The target was ClpS, a bacterial adapter protein that delivers substrates to the ATP-dependent Clp protease. The binder, a nanobody, was modelled against a helical face of ClpS where exposed hydrophobic side chains lie among acidic ones.

Target sequence: MSSCTSCEVKDQTNTAQLPEWGKRYKVILLNDDVTTMDFVVMILLDVFLKSFDDAVELMFQIHYEGMGIAGVYVKEIAEAKQEQVRQLAAAAGFPLRCTLMQE

Starting nanobody: QVQLVESGGGLVQAGGSLRLSCAVSGRISSLDIRGWFRQAPGKEREFVATIIWITGFALYADSVKGRFTISRDTAKNMVFLQMNSLKIEDTALYYCAVTEFRPNSGGRVRRAKDYWGQGTQVTVSS

The two are predicted to dock like this:
Amino acid sequence: MSSCTSCEVKDQTNTAQLPEWGKRYKVILLNDDVTTMDFVVMILLDVFLKSFDDAVELMFQIHYEGMGIAGVYVKEIAEAKQEQVRQLAAAAGFPLRCTLMQE
Amino acid sequence: QVQLVESGGGLVQAGGSLRLSCAVSGRISSLDIRGWFRQAPGKEREFVATIIWITGFALYADSVKGRFTISRDTAKNMVFLQMNSLKIEDTALYYCAVTEFRPNSGGRVRRAKDYWGQGTQVTVSS
């Protein structure tokens, strides 16, 4: 729910040389045969704060390519996004999978 | 060659209703969003409503929620805007727009092209 404005500006550093706190993770949404396109758009708007055009573009990428990168964040934020997706999908009854991959 | 033709604009009293139509001709992939934008004189063009063509999912600007409804007729390749409870501030030139998505050479779906109509005037009088 809440966002931390100061948190949004940290961790712009190059992760190749960094301790664990500077590493970034791709938050990946995986396509499945049950989760609706509309639900994916809602996730991209609400959790990942995409513009509508970007959310639709990425929803089509997930649907036709099997997966899409919803965002790239430091570990703690990526894990929070993953958990938020899990909770929303469970509440809606969808099996939408969200995985993390170090960038 | 893609063409968008708006119709249904006109003069209407405040509190009244109008229905705008947009006929789309030419070849567009089914991966598109269609919408309505408006521009009053001296102001920047603003978003009104949009619909994901294949699903019918709709999104509205806050200023029109509850009063306007976007809809589609996929067989006729048309998008509509039902405007109810019109206000003087709804006076504007209304444009139909389509944003098309296509796979690029690497197979990744990307925004490909935007199409715009010429606009239809809506004038709301007191």

All structures here were modelled, and all effects on binding were predicted from them rather than measured. Residues are numbered sequentially along each chain, not by an antibody scheme.

At the start, binder Ile33 in CDR1 and Thr50, Ile52, Phe57 and Leu59 in CDR2 surrounded target Phe52. Binder Leu31 in CDR1 and Phe101 and Val109 in CDR3 gathered around target Phe60, while binder Thr55 and Arg111 made polar contacts with acidic residues. Each variant was made from the best design so far and compared with it, and only improvements were kept.

The first variant carried Thr55Asn, in CDR2, and the predicted verdict was a large loss. The threonine had rested against target Met37 and hydrogen-bonded to target Asp38. With asparagine, the nanobody could not be placed reliably on ClpS. Asparagine can also form hydrogen bonds, so the site may depend on threonine's particular shape, with a hydroxyl and a methyl on one short branch.

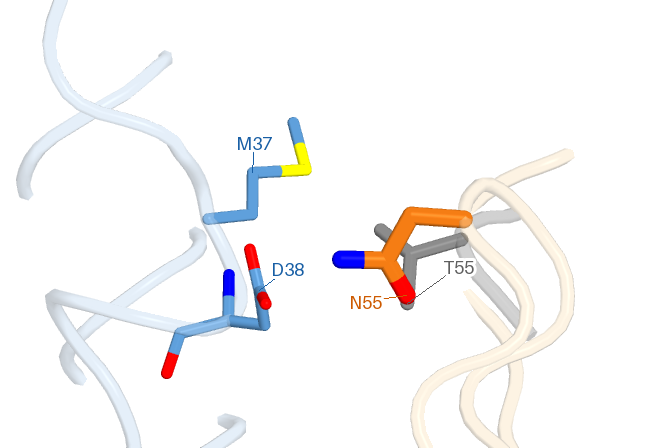
Thr55Asn beside target Met37 and Asp38, with the old side chain in gray, the new one in orange and target residues in blue. Each close-up shows one of several predicted models, with close polar atoms joined by dashes; the text goes by what most predictions agree on, which may be fewer bonds.

Val109His, in CDR3, made predicted binding weaker. Valine had touched target Phe60 and formed backbone hydrogen bonds with target Gln61 and Glu65. Histidine kept the Phe60 and Glu65 contacts, reached target Tyr64 and added a hydrogen bond to Glu65, but lost the bond to Gln61. A polar ring may suit this spot less well than an aliphatic side chain, despite its longer reach.

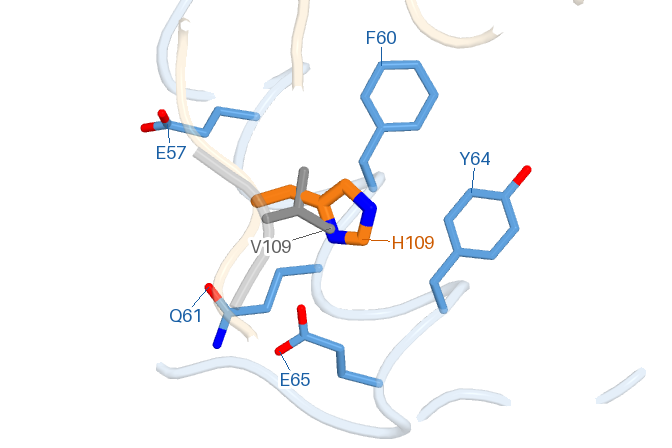
Val109His with target Glu57, Phe60, Gln61, Tyr64 and Glu65.

With Phe57Lys, in CDR2, the nanobody was predicted to bind far more loosely. The phenylalanine had lain across target Asp38, Met42 and Phe52, and the variant gave no dependable model of the complex. A lysine near an aspartate can look attractive, but any pairing of charges probably could not replace a ring covering a largely hydrophobic patch.

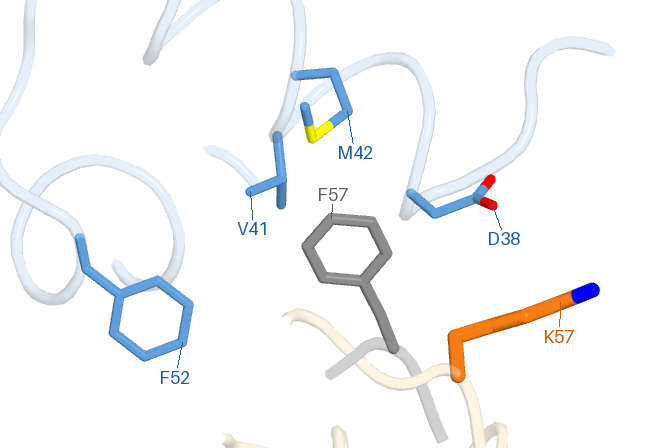
Phe57Lys with target Asp38, Val41, Met42 and Phe52.

For Ile54Val+Phe57Asp, both in CDR2, the computed verdict was a large loss. Binder Ile54 had only grazed target Met37 and Phe60, whereas binder Phe57 had been well engaged, and the new binding mode was uncertain. Replacing the ring with a negative charge near target Asp38 is a plausible cause, although the two mutations were not separated.

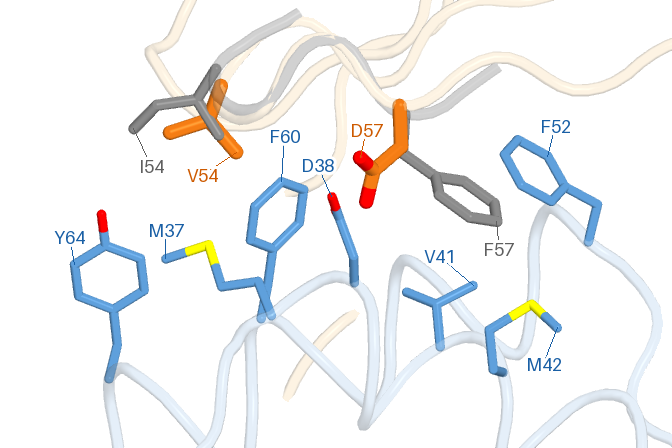
Ile54Val+Phe57Asp laid onto the earlier design's pose, with target Met37, Asp38, Met42, Phe52 and Phe60.

Phe101Tyr, in CDR3, weakened predicted binding. Both rings sat against target Val56, Glu57 and Phe60. Binder Val109 lost its backbone hydrogen bond to target Gln61 and gained contact with target Tyr64, while binder Arg108 gained a backbone bond to target Glu65. The added hydroxyl found no hydrogen-bond partner on the target, so it may have been costly to accommodate.

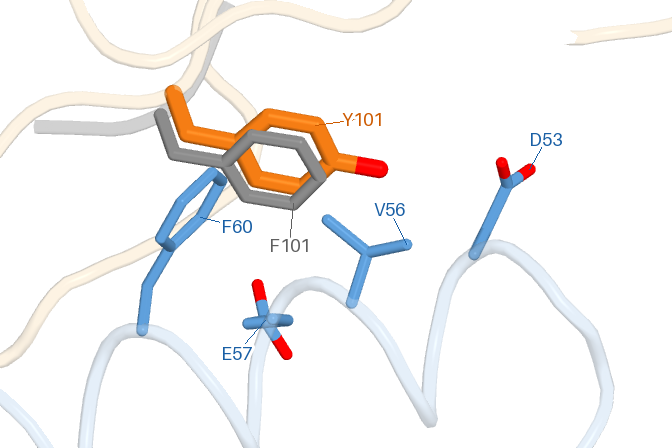
Phe101Tyr with target Asp53, Val56, Glu57 and Phe60.

With Gly107Asn, in CDR3, the nanobody was expected to bind about as well as the best design so far, and the mutation was not kept. Glycine had skimmed target Glu65, and asparagine only brushed that residue and target Tyr64, while binder Arg108 lost contact with target Gln61. The position seemed too peripheral for this change to matter.

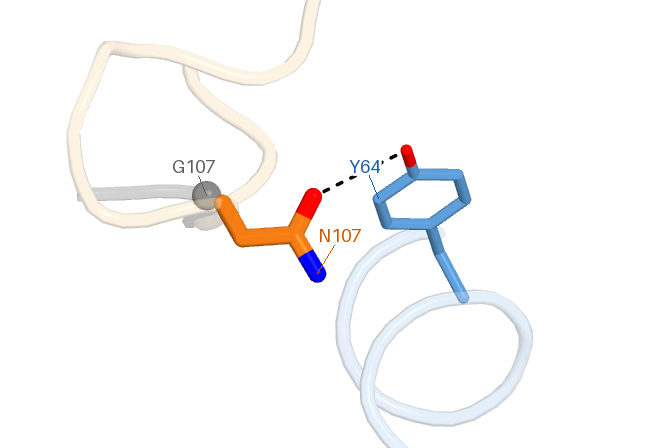
Gly107Asn near target Tyr64.

Next came Val109Phe, and the predicted verdict was a loss. The ring spread over target Glu57, Phe60, Gln61 and Tyr64, but the backbone hydrogen bonds to target Gln61 and Glu65 disappeared. As with histidine, a ring packed against more of the target without improving the design, perhaps because it disturbed the seating of the loop.

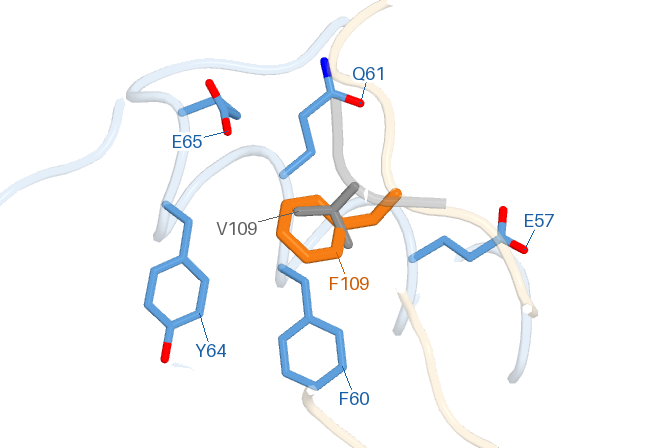
Val109Phe with target Glu57, Phe60, Gln61, Tyr64 and Glu65.

Thr50Arg+Phe57Gly made modelled binding much weaker. Both original CDR2 residues had helped enclose target Phe52, and no trustworthy arrangement emerged without them. One mutation removed an aromatic ring and the other brought a long, charged side chain to the same hydrophobic cluster, so either could have contributed.

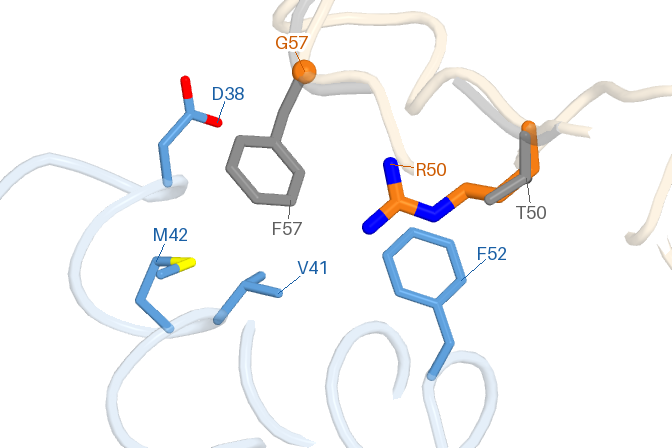
Thr50Arg+Phe57Gly laid onto the earlier design's pose, with target Asp38, Val41, Met42 and Phe52.

With Leu31Val+Phe101Trp, the nanobody was predicted to bind far more loosely. The leucine had touched target Phe60 and Tyr64, and the phenylalanine target Val56, Glu57 and Phe60. The variant's placement was too uncertain to assign new contacts. Shrinking one neighbour of target Phe60 while enlarging another may have spoiled the fit, but neither mutation was tried alone.

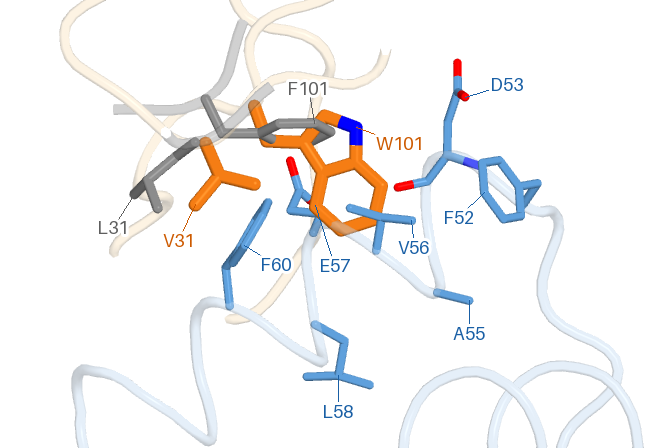
Leu31Val+Phe101Trp laid onto the earlier design's pose, with target Phe52, Asp53, Val56, Glu57 and Phe60.

For Phe57Gly alone, the computed verdict was a loss. Glycine gave up target Met42 and Phe52 and scarcely reached target Asp38, though binder Ile54 settled against target Met37. The loss was milder than with Thr50Arg+Phe57Gly, suggesting that the arginine had added damage of its own. It was also milder than with Phe57Lys, so a charge here may cost more than a gap.

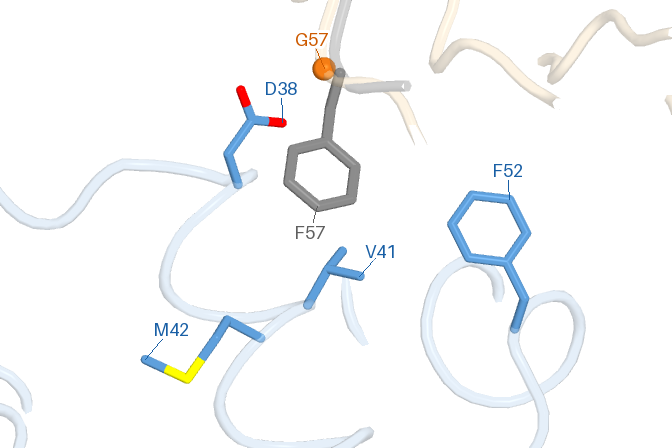
Phe57Gly with target Asp38, Val41, Met42 and Phe52.

Leu31Met+Arg111Lys made predicted binding stronger, and this variant became the best design so far. Methionine kept leucine's contacts with target Phe60 and Tyr64. In CDR3, lysine retained arginine's salt bridge to target Asp53 and backbone hydrogen bond to target Glu57, but gave up the packing against Asp53 and a salt bridge to target Asp54. Flexible methionine may fit the two rings better, yet the contacts do not explain the gain, and neither mutation can be credited alone.

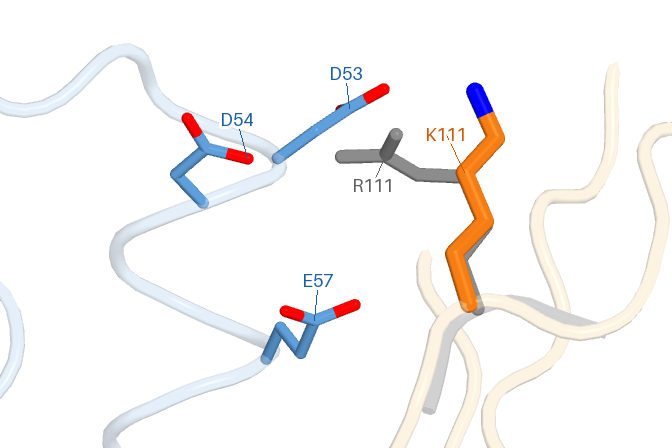
Arg111Lys with target Asp53, Asp54 and Glu57.

With Met31Asp+Ile33Leu, both in CDR1, the nanobody was expected to bind much more loosely. Aspartate still met target Phe60 and Tyr64 and even hydrogen-bonded to the tyrosine, while leucine kept isoleucine's contacts with target Phe52 and Val56. Burying a carboxylate against aromatic rings on an acidic face probably costs more than one hydrogen bond returns, though leucine's different branching may also have mattered.

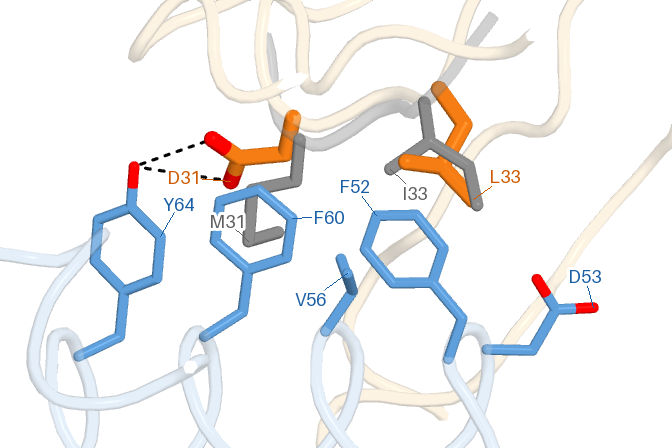
Met31Asp+Ile33Leu with target Phe52, Asp53, Val56, Phe60 and Tyr64.

The next variant carried Asp32Asn, in CDR1. The predicted verdict was a gain, and the mutation was carried forward. Both side chains lay at the fringe of target Phe60, so direct contacts offer no explanation. Removing a negative charge may have eased longer-range repulsion from the acidic surface, or altered the loop's preferred shape.

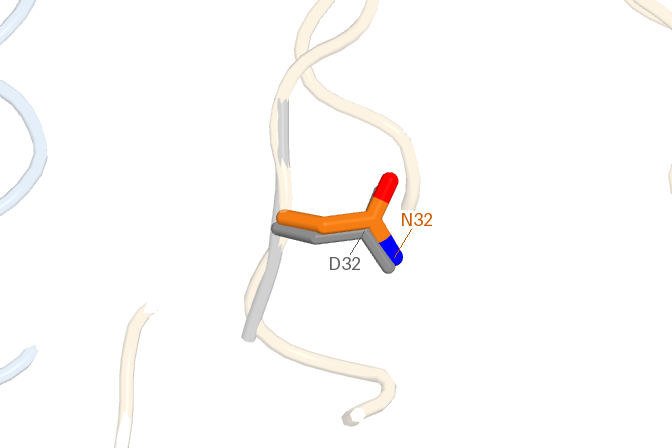
Asp32Asn, with no target residue close enough to be drawn.

Thr55Arg+Leu59Asn, both in CDR2, made computed binding much weaker. Arginine stayed against target Met37 but lost threonine's packing and hydrogen bond with target Asp38, forming no salt bridge in return. Asparagine still touched target Phe52, though with a polar group where leucine had been, and binder Ile52 shifted from that ring to target Met59. Either mutation could have unsettled the loop.

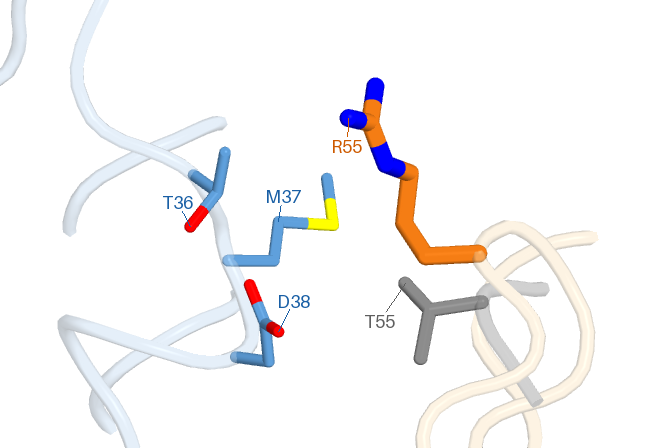
Thr55Arg with target Thr36, Met37 and Asp38.

With Val109Ile, the nanobody was predicted to bind more tightly, giving a new best design so far. In the preceding best model, valine had touched target Phe60, Gln61 and Tyr64 without its earlier backbone hydrogen bonds. Isoleucine lay against Phe60 and Gln61 and restored the backbone bond to Gln61. Target Tyr64 gained contact with binder Met31 and lost it with binder Pro103. One extra carbon may have filled the space while preserving the branched shape that histidine and phenylalanine lacked.

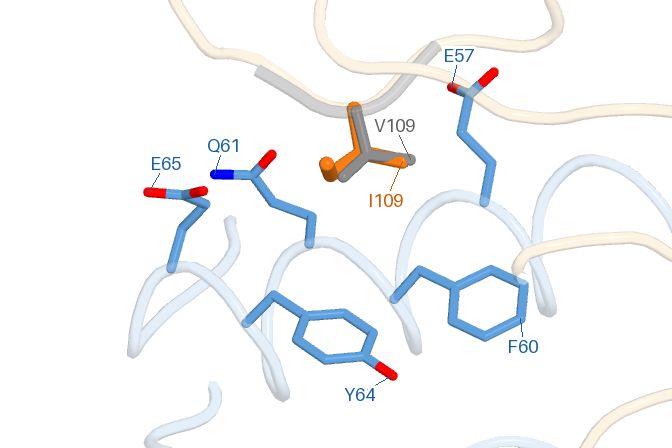
Val109Ile with target Glu57, Phe60, Gln61, Tyr64 and Glu65.

For Asn32Asp+Ile54Trp, the predicted verdict was a large loss. Binder Ile54 had by now settled against target Phe60, and tryptophan added target Met37, while binder Arg108 gained a salt bridge to target Glu65. Binder position 32 remained marginal to the interface. These contacts do not account for the loss. Restoring the aspartate undid an earlier gain and probably contributed, while the bulky tryptophan's share is unknown.

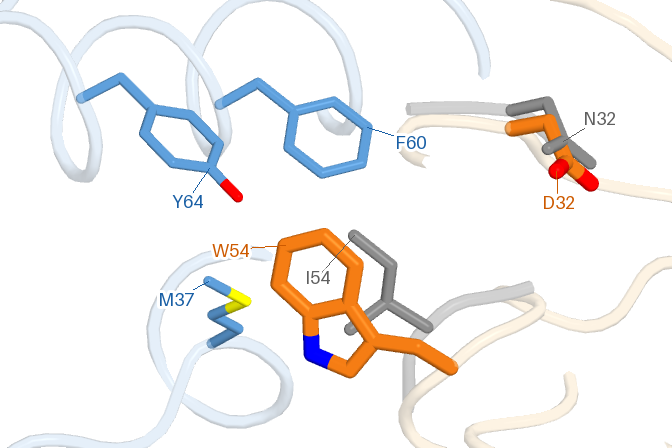
Asn32Asp+Ile54Trp with target Met37, Phe60 and Tyr64.

Thr55Arg on its own made modelled binding much weaker. Arginine again kept target Met37 and lost target Asp38, and binder Phe57 came away from target Phe52. This mutation therefore sufficed for a large loss without Leu59Asn. Together with Thr55Asn, it suggested that a short, well-placed hydroxyl matters more here than a complementary charge.

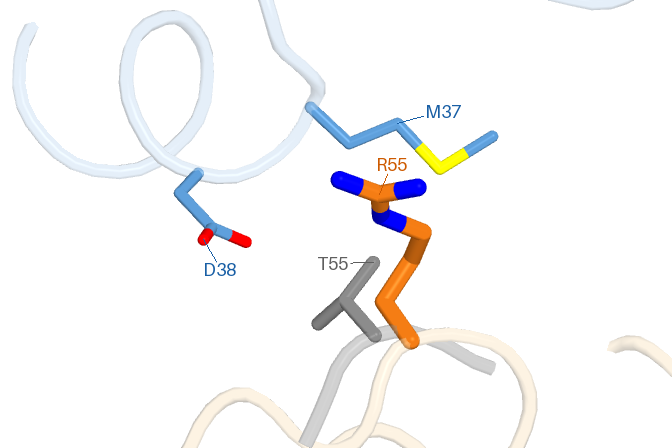
Thr55Arg with target Met37 and Asp38.

With Ile33Thr, the nanobody was expected to bind much like the best design so far, and isoleucine was retained. Threonine touched the same target residues, Phe52 and Val56, although binder Phe57 lost its contact with target Phe52. Both side chains branch close to the backbone, which may explain the tolerance.

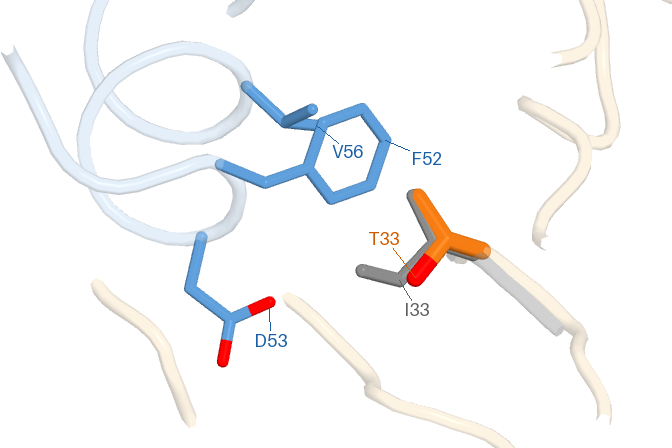
Ile33Thr with target Phe52, Asp53 and Val56.

Phe101Tyr was then tried on the current background, and the computed verdict was a large loss. Tyrosine again matched phenylalanine's contacts with target Val56, Glu57 and Phe60, and binder Ile52 picked up target Met59. Nothing in these contacts explains the size of the drop, but losses on two backgrounds suggest that this site accommodates the hydroxyl poorly.

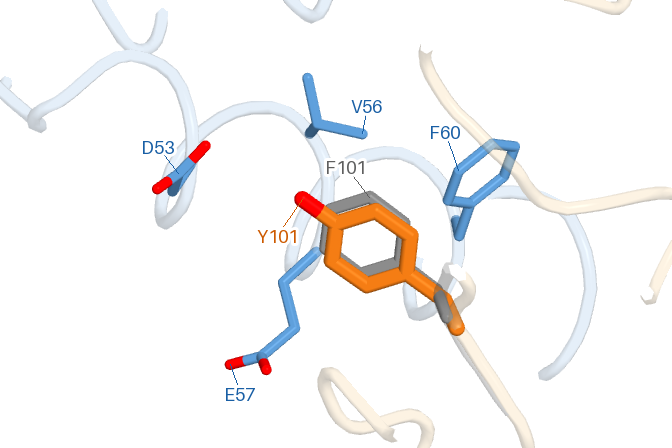
Phe101Tyr with target Asp53, Val56, Glu57 and Phe60.

The best design overall carried Leu31Met+Asp32Asn+Val109Ile+Arg111Lys. It was predicted to bind far better than the starting nanobody, and its interface was modelled with confidence.

Final nanobody: QVQLVESGGGLVQAGGSLRLSCAVSGRISSMNIRGWFRQAPGKEREFVATIIWITGFALYADSVKGRFTISRDTAKNMVFLQMNSLKIEDTALYYCAVTEFRPNSGGRIRKAKDYWGQGTQVTVSS

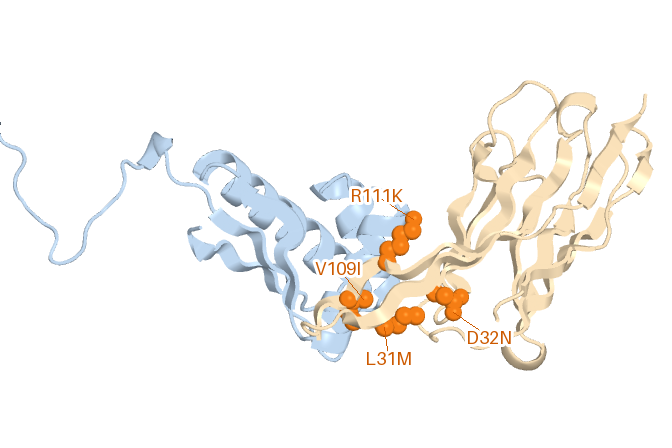
The whole final complex, with ClpS in pale blue, the nanobody in pale orange and the side chains that differ from the start as orange spheres.

The predictions favor a binder that covers two aromatic residues of ClpS with closely fitting, mostly hydrophobic side chains. Around target Phe52, that means phenylalanine at binder position 57, supported by Thr50, Ile52, Leu59 and either isoleucine or threonine at 33. Around target Phe60, it means phenylalanine at binder position 101, isoleucine at 109 and 54, and a hydrophobic residue at 31, where methionine helped in combination with Lys111. The favored polar anchors are binder Thr55, hydrogen-bonded to target Asp38, and a positive side chain at binder position 111, paired with target Asp53. Neutral asparagine is preferred to aspartate at binder position 32.

On the binder, the predictions argue against a charge or a gap at 57, asparagine or arginine at 55, tyrosine at 101 and rings at 109. Less directly, they also discourage arginine at 50 and aspartate at 31. Throughout, they favor modest adjustments of shape and charge over bulky side chains that merely touch more of the target.